Designing a minibinder against an Actinomycetes receiver domain protein

The target is the cyclic-phosphate processing Receiver domain-containing protein from Actinomycetes.

Target sequence: MKEDPAAPTPVILGIDDLRPLPRATRIARTSGEGIQLLQEHRDSFIDELWLDHDLGGDDSIMPVVTLMEEAAFNGRPFQIGTIFVHSANPIGAETVVRSLTRWNYQVRRAIA

Starting binder sequence: SREERFKEWLLGLGEDILYLFPEHEEVVKEVEEIMEEIKKSGDIPELDEYGKRLRRILWKLLRDERR

The two are predicted to dock like this:
Amino acid sequence: MKEDPAAPTPVILGIDDLRPLPRATRIARTSGEGIQLLQEHRDSFIDELWLDHDLGGDDSIMPVVTLMEEAAFNGRPFQIGTIFVHSANPIGAETVVRSLTRWNYQVRRAIA
Amino acid sequence: SREERFKEWLLGLGEDILYLFPEHEEVVKEVEEIMEEIKKSGDIPELDEYGKRLRRILWKLLRDERR
Repeated sequence: MKEDPAAPTPVILGIDDLRPLPRATRIARTSGEGIQLLQEHRDSFIDELWLDHDLGGDDSIMPVVTLMEEAAFNGRPFQIGTIFVHSANPIGAETVVRSLTRWNYQVRRAIA
Repeated sequence: SREERFKEWLLGLGEDILYLFPEHEEVVKEVEEIMEEIKKSGDIPELDEYGKRLRRILWKLLRDERR
């Protein structure tokens, strides 16, 4: 079955330890997996990126945020349509939104 | 310059801590002191070490907030 070139399937990535994210193409469950997932898409467009701050135990999204900041600092931000931040941790979500918005990523708080 | 842009990045990180956690008086003092040292620095390895300190502070605060 050939892919339809007129309506490409959107690339929707998640970095979330527990949510099923049924629209996601791929889901990373830890910050380390999230870093690898983003780097696999380094040269391609990501339509949506869904981020949770708390990733279980002491793990958080912040190493991934740092990677994205570094990319932008070096003049090659990840090419992402919209980043959705959803978290039961409102201070964590605000931290992520402030960081990524400063680097001109398009970021929105998702209602949990 | 790249050094100036790096300072701007690190000062932004410091500002985020001050904005998100203004009630943590000892942390605010430490972050403000680090930010003053960043402004004075002309040495990329020194700036990198200040950045690591700011991230450790921020990530600890975020971890503690989860309680």

All structures and binding outcomes described here are computed predictions, not measurements.

Problem: Is Arg5→Val + Trp59→Tyr + Leu62→Phe predicted to undermine binding by the parent sequence, meaning the best binder so far?

Solution: Yes, severely. In the parent, binder Arg5 lies against target Phe73 and hydrogen-bonds to its backbone, binder Trp59 covers target Met62 and Pro63, and binder Leu62 nestles among target His53, Met62, Ile91 and Thr95. The mutant has no reliable modelled placement, perhaps because helices 1 and 3 are disturbed together.

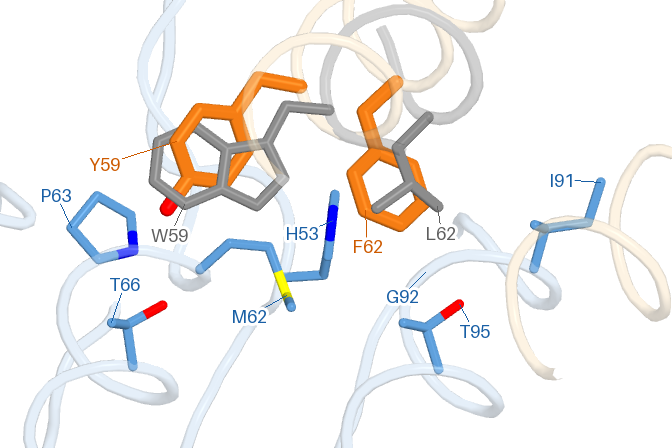
Binder Leu62→Phe + Trp59→Tyr near target His53, Met62, Pro63 and Ile91, with old side chains gray, new ones orange and target residues blue. These views use one predicted model apiece and draw its polar contacts as dashes; only those that persist from model to model count as bonds in the text.

Problem: Would Arg55→Tyr + Leu62→Ile + Arg66→Glu help or hurt the predicted interaction?

Solution: Hurt, badly, leaving no trustworthy bound structure. All the changes lie in helix 3, where binder Arg55 only grazes target Thr66, but binder Arg66 forms a salt bridge with target Asp54. Glutamate could repel that aspartate, and isoleucine, branching closer to the backbone, may fit the leucine's site poorly.

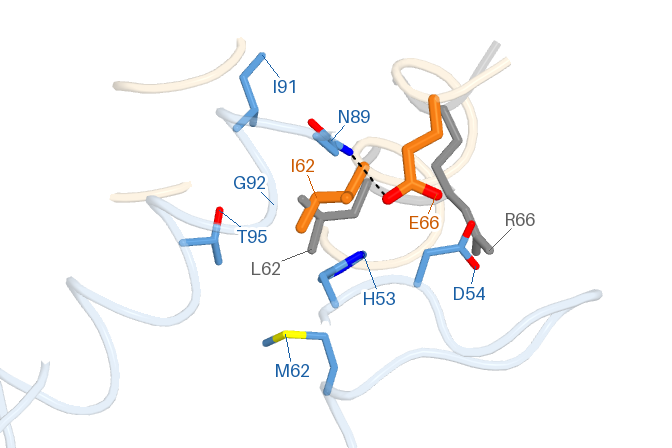
Binder Arg66→Glu + Leu62→Ile near target His53, Asp54, Met62 and Ile91.

Problem: Would you expect Arg5→Lys + Leu11→Asn + Trp59→Asn to loosen the binder's hold?

Solution: No, the predicted hold is about the same, and the parent stays. Binder Lys5 reproduces arginine's contacts with target Phe73, and binder position 11 makes no lasting contact either way. Binder Asn59 merely brushes target Met62, so tryptophan's broader packing appears dispensable, unless the other changes compensate.

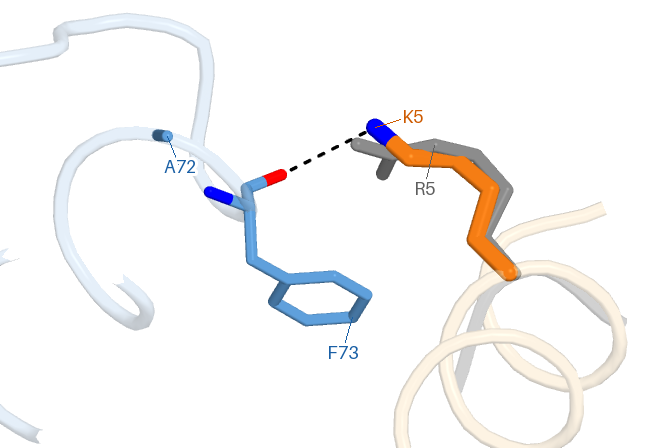
Binder Arg5→Lys beside target Ala72 and Phe73.

Problem: Where does the Tyr19→Leu + Leu58→Gln + Trp59→Asn mutant stand relative to the parent sequence in predicted binding?

Solution: Far behind. Binder Leu19 in helix 1 still meets target Arg98, but binder Gln58 only skims target Thr95, where leucine packed. The binder also loses packing against target Met62, Pro63 and Asp58, although its Arg55 gains a salt bridge to target Glu69. Since Asn59 is tolerated in the previous mutant, making neighboring positions polar together may remove too much hydrophobic surface.

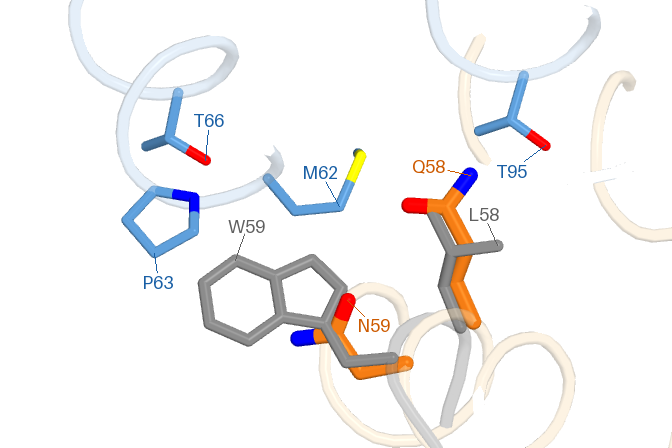
Binder Trp59→Asn + Leu58→Gln near target Met62, Pro63, Thr66 and Thr95.

Problem: What does Arg2→Trp + Arg5→Phe + Tyr19→Arg do to predicted affinity?

Solution: It reduces it sharply, and no dependable complex emerges. The parent's Arg2 and Arg5 lean on target Phe73 while hydrogen-bonding to target Asn74 and the Phe73 backbone, respectively. Aromatic rings probably cannot reproduce that arrangement, and binder Arg19 would bring positive charge close to target Arg98.

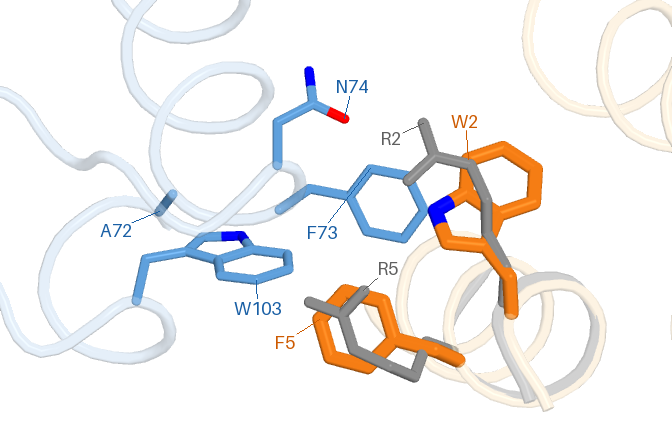
Binder Arg5→Phe + Arg2→Trp, overlaid on the parent pose, near target Phe73, Asn74 and Trp103.

Problem: Is the Trp59→Asn + Arg66→Ser mutant predicted to bind more strongly than the parent sequence?

Solution: No, more weakly. Binder Ser66 hydrogen-bonds to target Asp54 and Asn89, replacing arginine's salt bridge to Asp54 and its bond to the target Gly57 backbone. Binder Asn59 again gives up packing on target Met62 and Pro63. Shrinking both side chains together may cost more than the new bonds return.

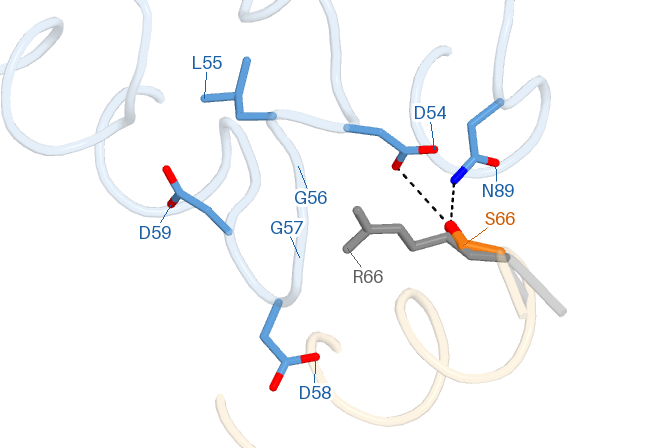
Binder Arg66→Ser near target Asp54, Gly57, Asp58 and Asn89.

Problem: Does Phe6→Trp + Trp9→Gln + Leu58→Phe undermine the parent sequence's modelled binding?

Solution: Yes, greatly, and the mutant's position becomes uncertain. In the parent's helix 1, Phe6 touches target Phe73, while Trp9 lies among target Glu69, Glu70, Phe73 and Trp103 and hydrogen-bonds to Glu69. Losing that broad ring is a plausible cause, though the bulkier residues at binder positions 6 and 58 may contribute.

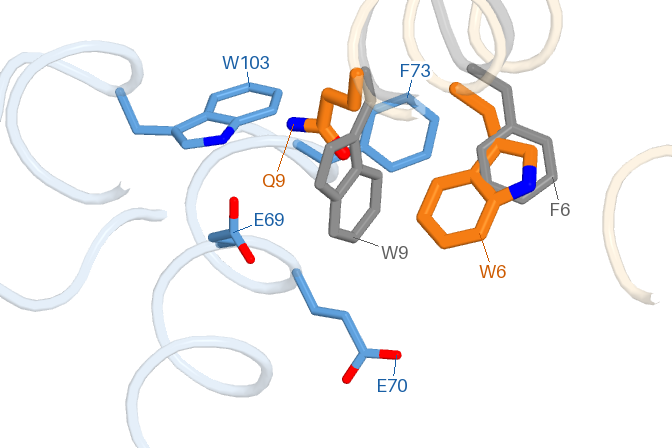
Binder Trp9→Gln + Phe6→Trp, overlaid on the parent pose, near target Glu69, Glu70, Phe73 and Trp103.

Problem: Would Asp16→Tyr + Leu62→Ala + Arg66→Lys help or hurt the computed interaction?

Solution: Hurt, by a wide margin, with no convincing placement. Binder Asp16 in helix 1 forms salt bridges with target Arg98 and Arg102, which neutral tyrosine cannot do. Alanine would also leave the site of binder Leu62 underfilled. Either loss could matter, even though binder position 66 stays positive.

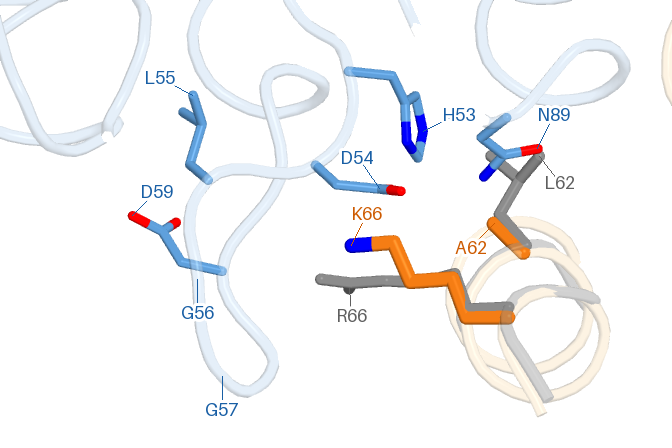
Binder Arg66→Lys + Leu62→Ala, overlaid on the parent pose, near target His53, Asp54, Gly57 and Asn89.

Problem: Would you expect Leu20→Met + Phe21→Glu + Glu65→Met to loosen the binder's hold?

Solution: Yes, the predicted hold loosens drastically, and the new contacts cannot be trusted. In the parent, binder Leu20 rests on target Glu94 and Thr95, while binder Phe21, in a loop, and Glu65, in helix 3, meet target Ile91. Replacing the ring with a carboxylate may be unfavorable beside that hydrophobic side chain.

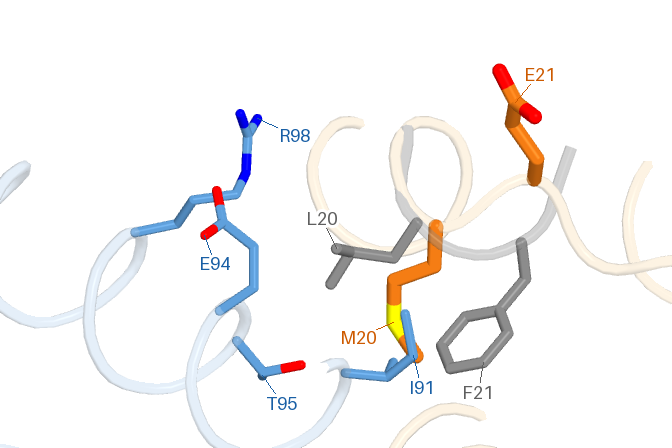
Binder Leu20→Met + Phe21→Glu, overlaid on the parent pose, near target Ile91, Glu94, Thr95 and Arg98.

Problem: Where does Arg5→His + Leu62→Ala place the binder relative to the parent sequence?

Solution: Far behind in predicted binding, without a credible bound arrangement. Histidine may be too short to reach the backbone of target Phe73, and alanine too small to span target His53, Met62, Ile91 and Thr95. The two effects cannot be separated.

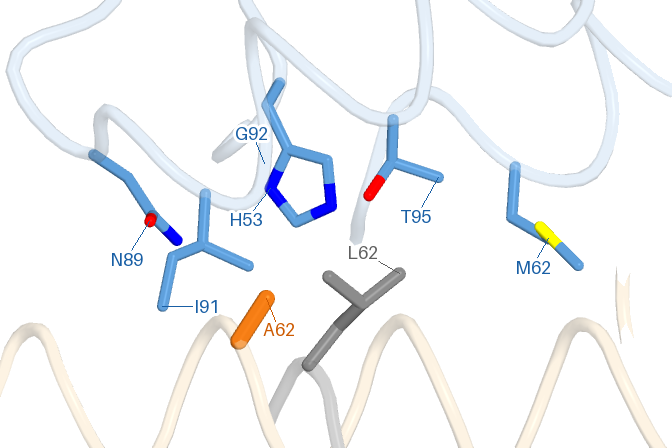
Binder Leu62→Ala near target His53, Met62, Ile91 and Thr95.

Problem: What does Arg2→Val + Leu58→Val do to expected affinity?

Solution: It reduces it steeply, leaving the binding geometry unresolved. Valine's side chain cannot replace the hydrogen bond from binder Arg2 to target Asn74, and it has less reach than binder Leu58 toward target Thr95. Valine is also a poorer helix former, which may add to the cost.

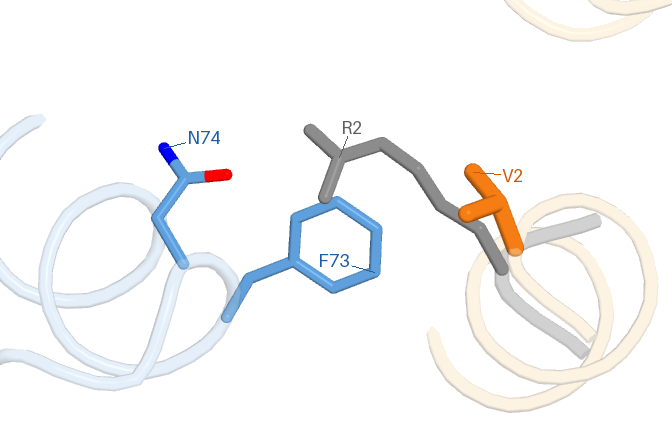
Binder Arg2→Val, overlaid on the parent pose, beside target Phe73 and Asn74.

Problem: Is the Arg2→Lys + Asp16→Phe + Leu20→His mutant a stronger predicted binder than the parent sequence?

Solution: No, far weaker, and it cannot be placed with certainty. Binder position 2 keeps its charge, but binder Phe16 cannot form salt bridges with target Arg98 and Arg102, a likely penalty. Histidine also makes the packing against target Glu94 and Thr95 depend on a more polar side chain.

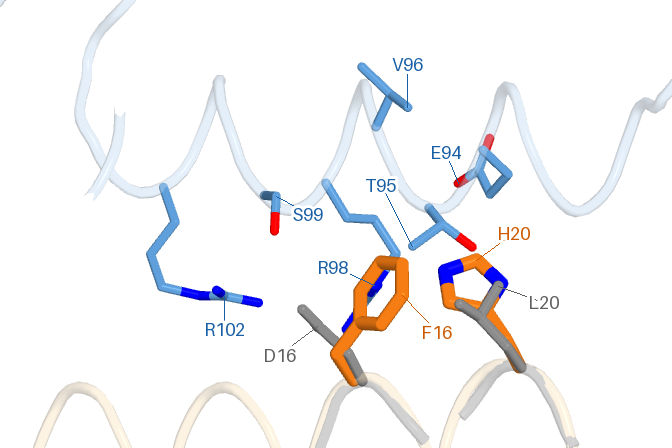
Binder Asp16→Phe + Leu20→His, overlaid on the parent pose, near target Glu94, Thr95, Arg98 and Arg102.

Problem: Does Gly14→Ala + Leu20→Phe + Glu37→Lys undermine what the parent sequence already does well?

Solution: No, it improves predicted binding, and this mutant becomes the parent sequence. Binder Phe20 keeps leucine's contacts with target Glu94 and Thr95 and extends to target Ile91 and Arg98. Meanwhile, binder Phe21 and Leu58 stop packing against target Ile91 and Thr95, respectively. The ring's wider coverage may explain the gain, but binder Ala14 and Lys37, which lack stable target contacts, could help by steadying helices 1 and 2.

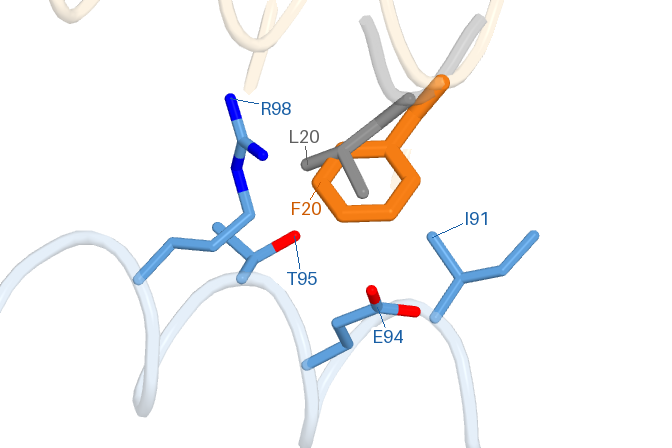
Binder Leu20→Phe near target Ile91, Glu94, Thr95 and Arg98.

Problem: Would Arg5→Lys + Phe6→Met + Arg66→Ser help or hurt the predicted interaction?

Solution: Help, and all three changes carry forward. Binder Lys5 retains the contacts with target Phe73 and adds packing against target Trp103, while binder Met6 still meets Phe73. Binder Ser66 trades arginine's contacts with target Asp54 and Gly57 for hydrogen bonds to Asp54 and Asn89. Lys5 and Ser66 each appear in an earlier mutant that brings no gain, so their value may depend on the surrounding sequence.

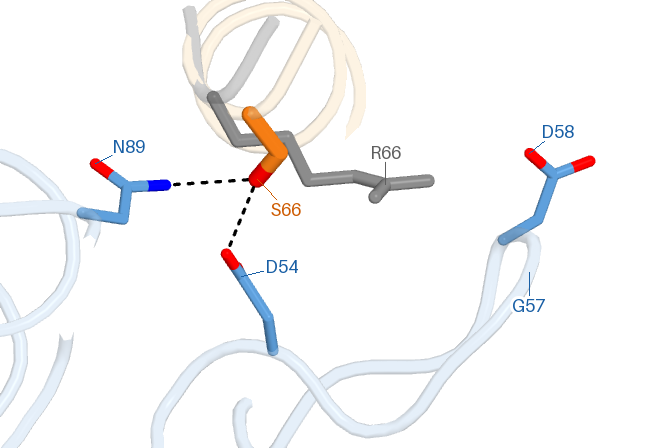
Binder Arg66→Ser beside target Asp54, Gly57, Asp58 and Asn89.

Problem: Would you expect Leu13→Ile + Ile44→Met to loosen the binder's hold?

Solution: No, the predicted hold tightens, and both changes join the parent sequence. Binder position 13 in helix 1 only grazes target Arg102 before and after, and binder position 44 in helix 3 makes no persistent contact. The contacts do not explain this gain.

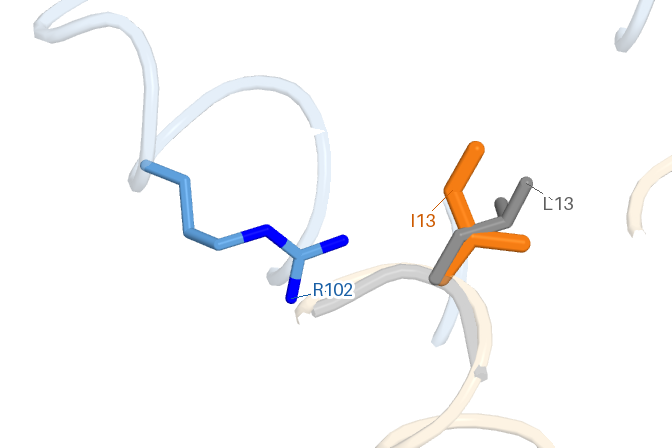
Binder Leu13→Ile beside target Arg102.

Problem: Where does the Arg2→Asn + Leu62→Met mutant stand against the parent sequence in modelled binding?

Solution: Behind it. Binder Asn2 still touches target Phe73 but loses the hydrogen bond to target Asn74. The binder's new methionine meets target Met62 and Thr95, yet lacks leucine's packing on target His53 and Ile91 and its backbone bond to target Asn89. Binder Ser66 loses its hydrogen bonds and binder Lys5 leaves target Trp103, although binder Phe21 regains target Ile91. The scattered losses suggest a shift in how the binder sits.

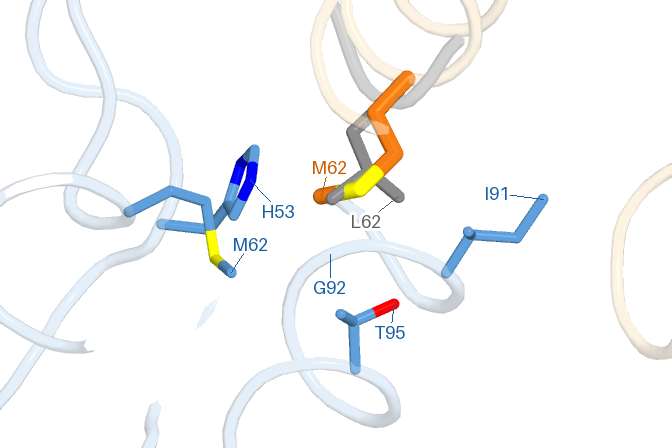
Binder Leu62→Met near target His53, Met62, Ile91 and Thr95.

Problem: What does Arg2→His + Leu62→Phe + Arg67→Lys do to predicted affinity?

Solution: It reduces it greatly. Binder His2 loses the bond to target Asn74, and the binder's terminal Lys67 drops arginine's salt bridge to target Asp58. Binder Phe62 keeps leucine's packing partners and adds target Gly92, but loses the backbone bond to target Asn89. Binder Tyr19, Glu65 and Ser66 also lose contacts with target Arg98, Ile91 and Asp54, respectively, possibly because the larger ring displaces the binder.

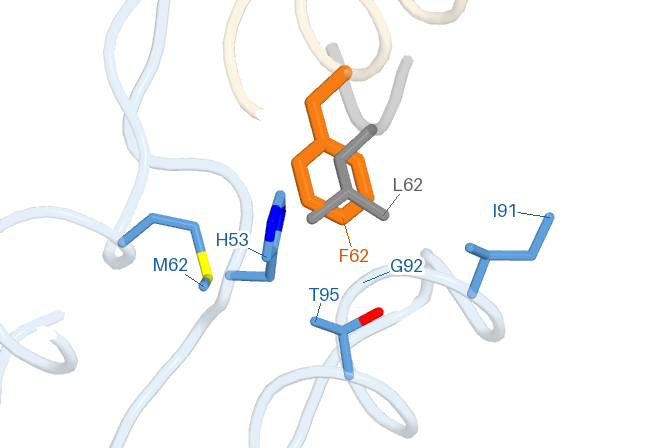
Binder Leu62→Phe near target His53, Met62, Ile91, Gly92 and Thr95.

Problem: Is the Leu58→Val + Arg63→Lys mutant a stronger predicted binder than the parent sequence?

Solution: No, weaker, so the parent stays. In helix 3, binder Lys63 keeps its packing against target Asp58 and adds a salt bridge, while binder Val58 loses leucine's light touch on target Met62 and Thr95. Valine may support the helix less well, outweighing the added charge pair.

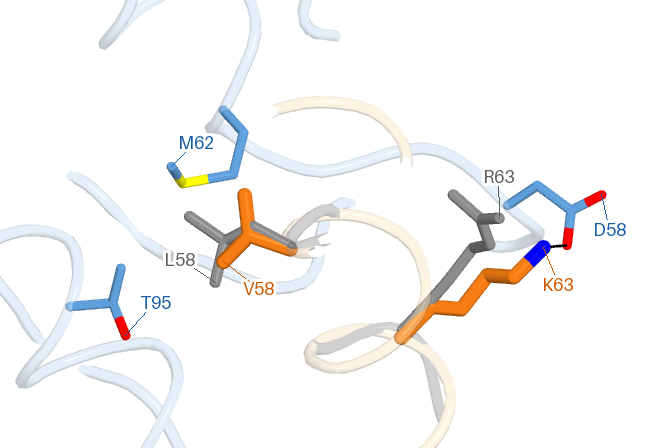
Binder Arg63→Lys + Leu58→Val near target Asp58, Met62 and Thr95.

The best design overall carries Arg5→Lys + Phe6→Met + Leu13→Ile + Gly14→Ala + Leu20→Phe + Glu37→Lys + Ile44→Met + Arg66→Ser. It is predicted to bind far better than the starting binder, with a confidently modelled interface.

Final binder sequence: SREEKMKEWLLGIAEDILYFFPEHEEVVKEVEEIMEKIKKSGDMPELDEYGKRLRRILWKLLRDESR

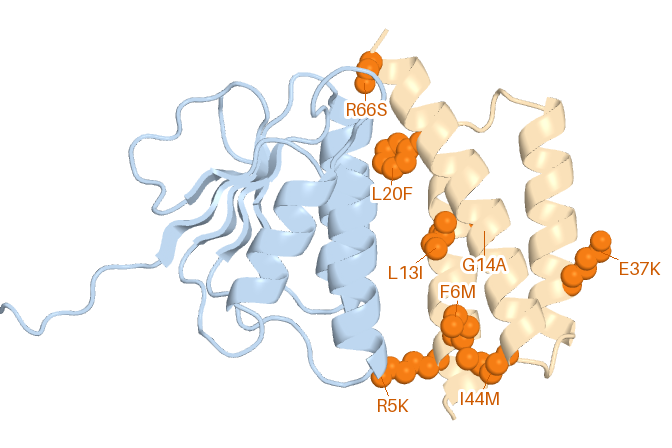
The whole final complex, with the target pale blue, the binder pale orange and side chains that differ from the start as orange spheres.

The predictions favor a binder that engages this target through helices 1 and 3. Around target Phe73, Asn74 and Trp103, they favor long side chains that both pack and donate hydrogen bonds, binder Arg2 and Lys5, alongside hydrophobic Met6 and the broad ring of Trp9. Further along, acidic binder Asp16 pairs with target Arg98 and Arg102, and aromatic binder Tyr19 and Phe20 cover the target helix between Ile91 and Arg98.

On helix 3, the predictions favor binder Leu62 among target His53, Met62, Ile91 and Thr95, with binder Leu58 retained nearby. Binder Trp59 covers target Met62 and Pro63 but seems more negotiable. The target's loops take polar partners: binder Ser66 for target Asp54 and Asn89, and positive binder Arg63 and Arg67 for target Asp58.

The predictions argue against replacing binder Arg2, Trp9, Asp16, Leu58 or Leu62, and against glutamate at binder positions 21 or 66. Every mutant combines changes, so these preferences are inferences, best supported at binder positions 2, 58 and 62, where several different replacements all accompany weaker predicted binding.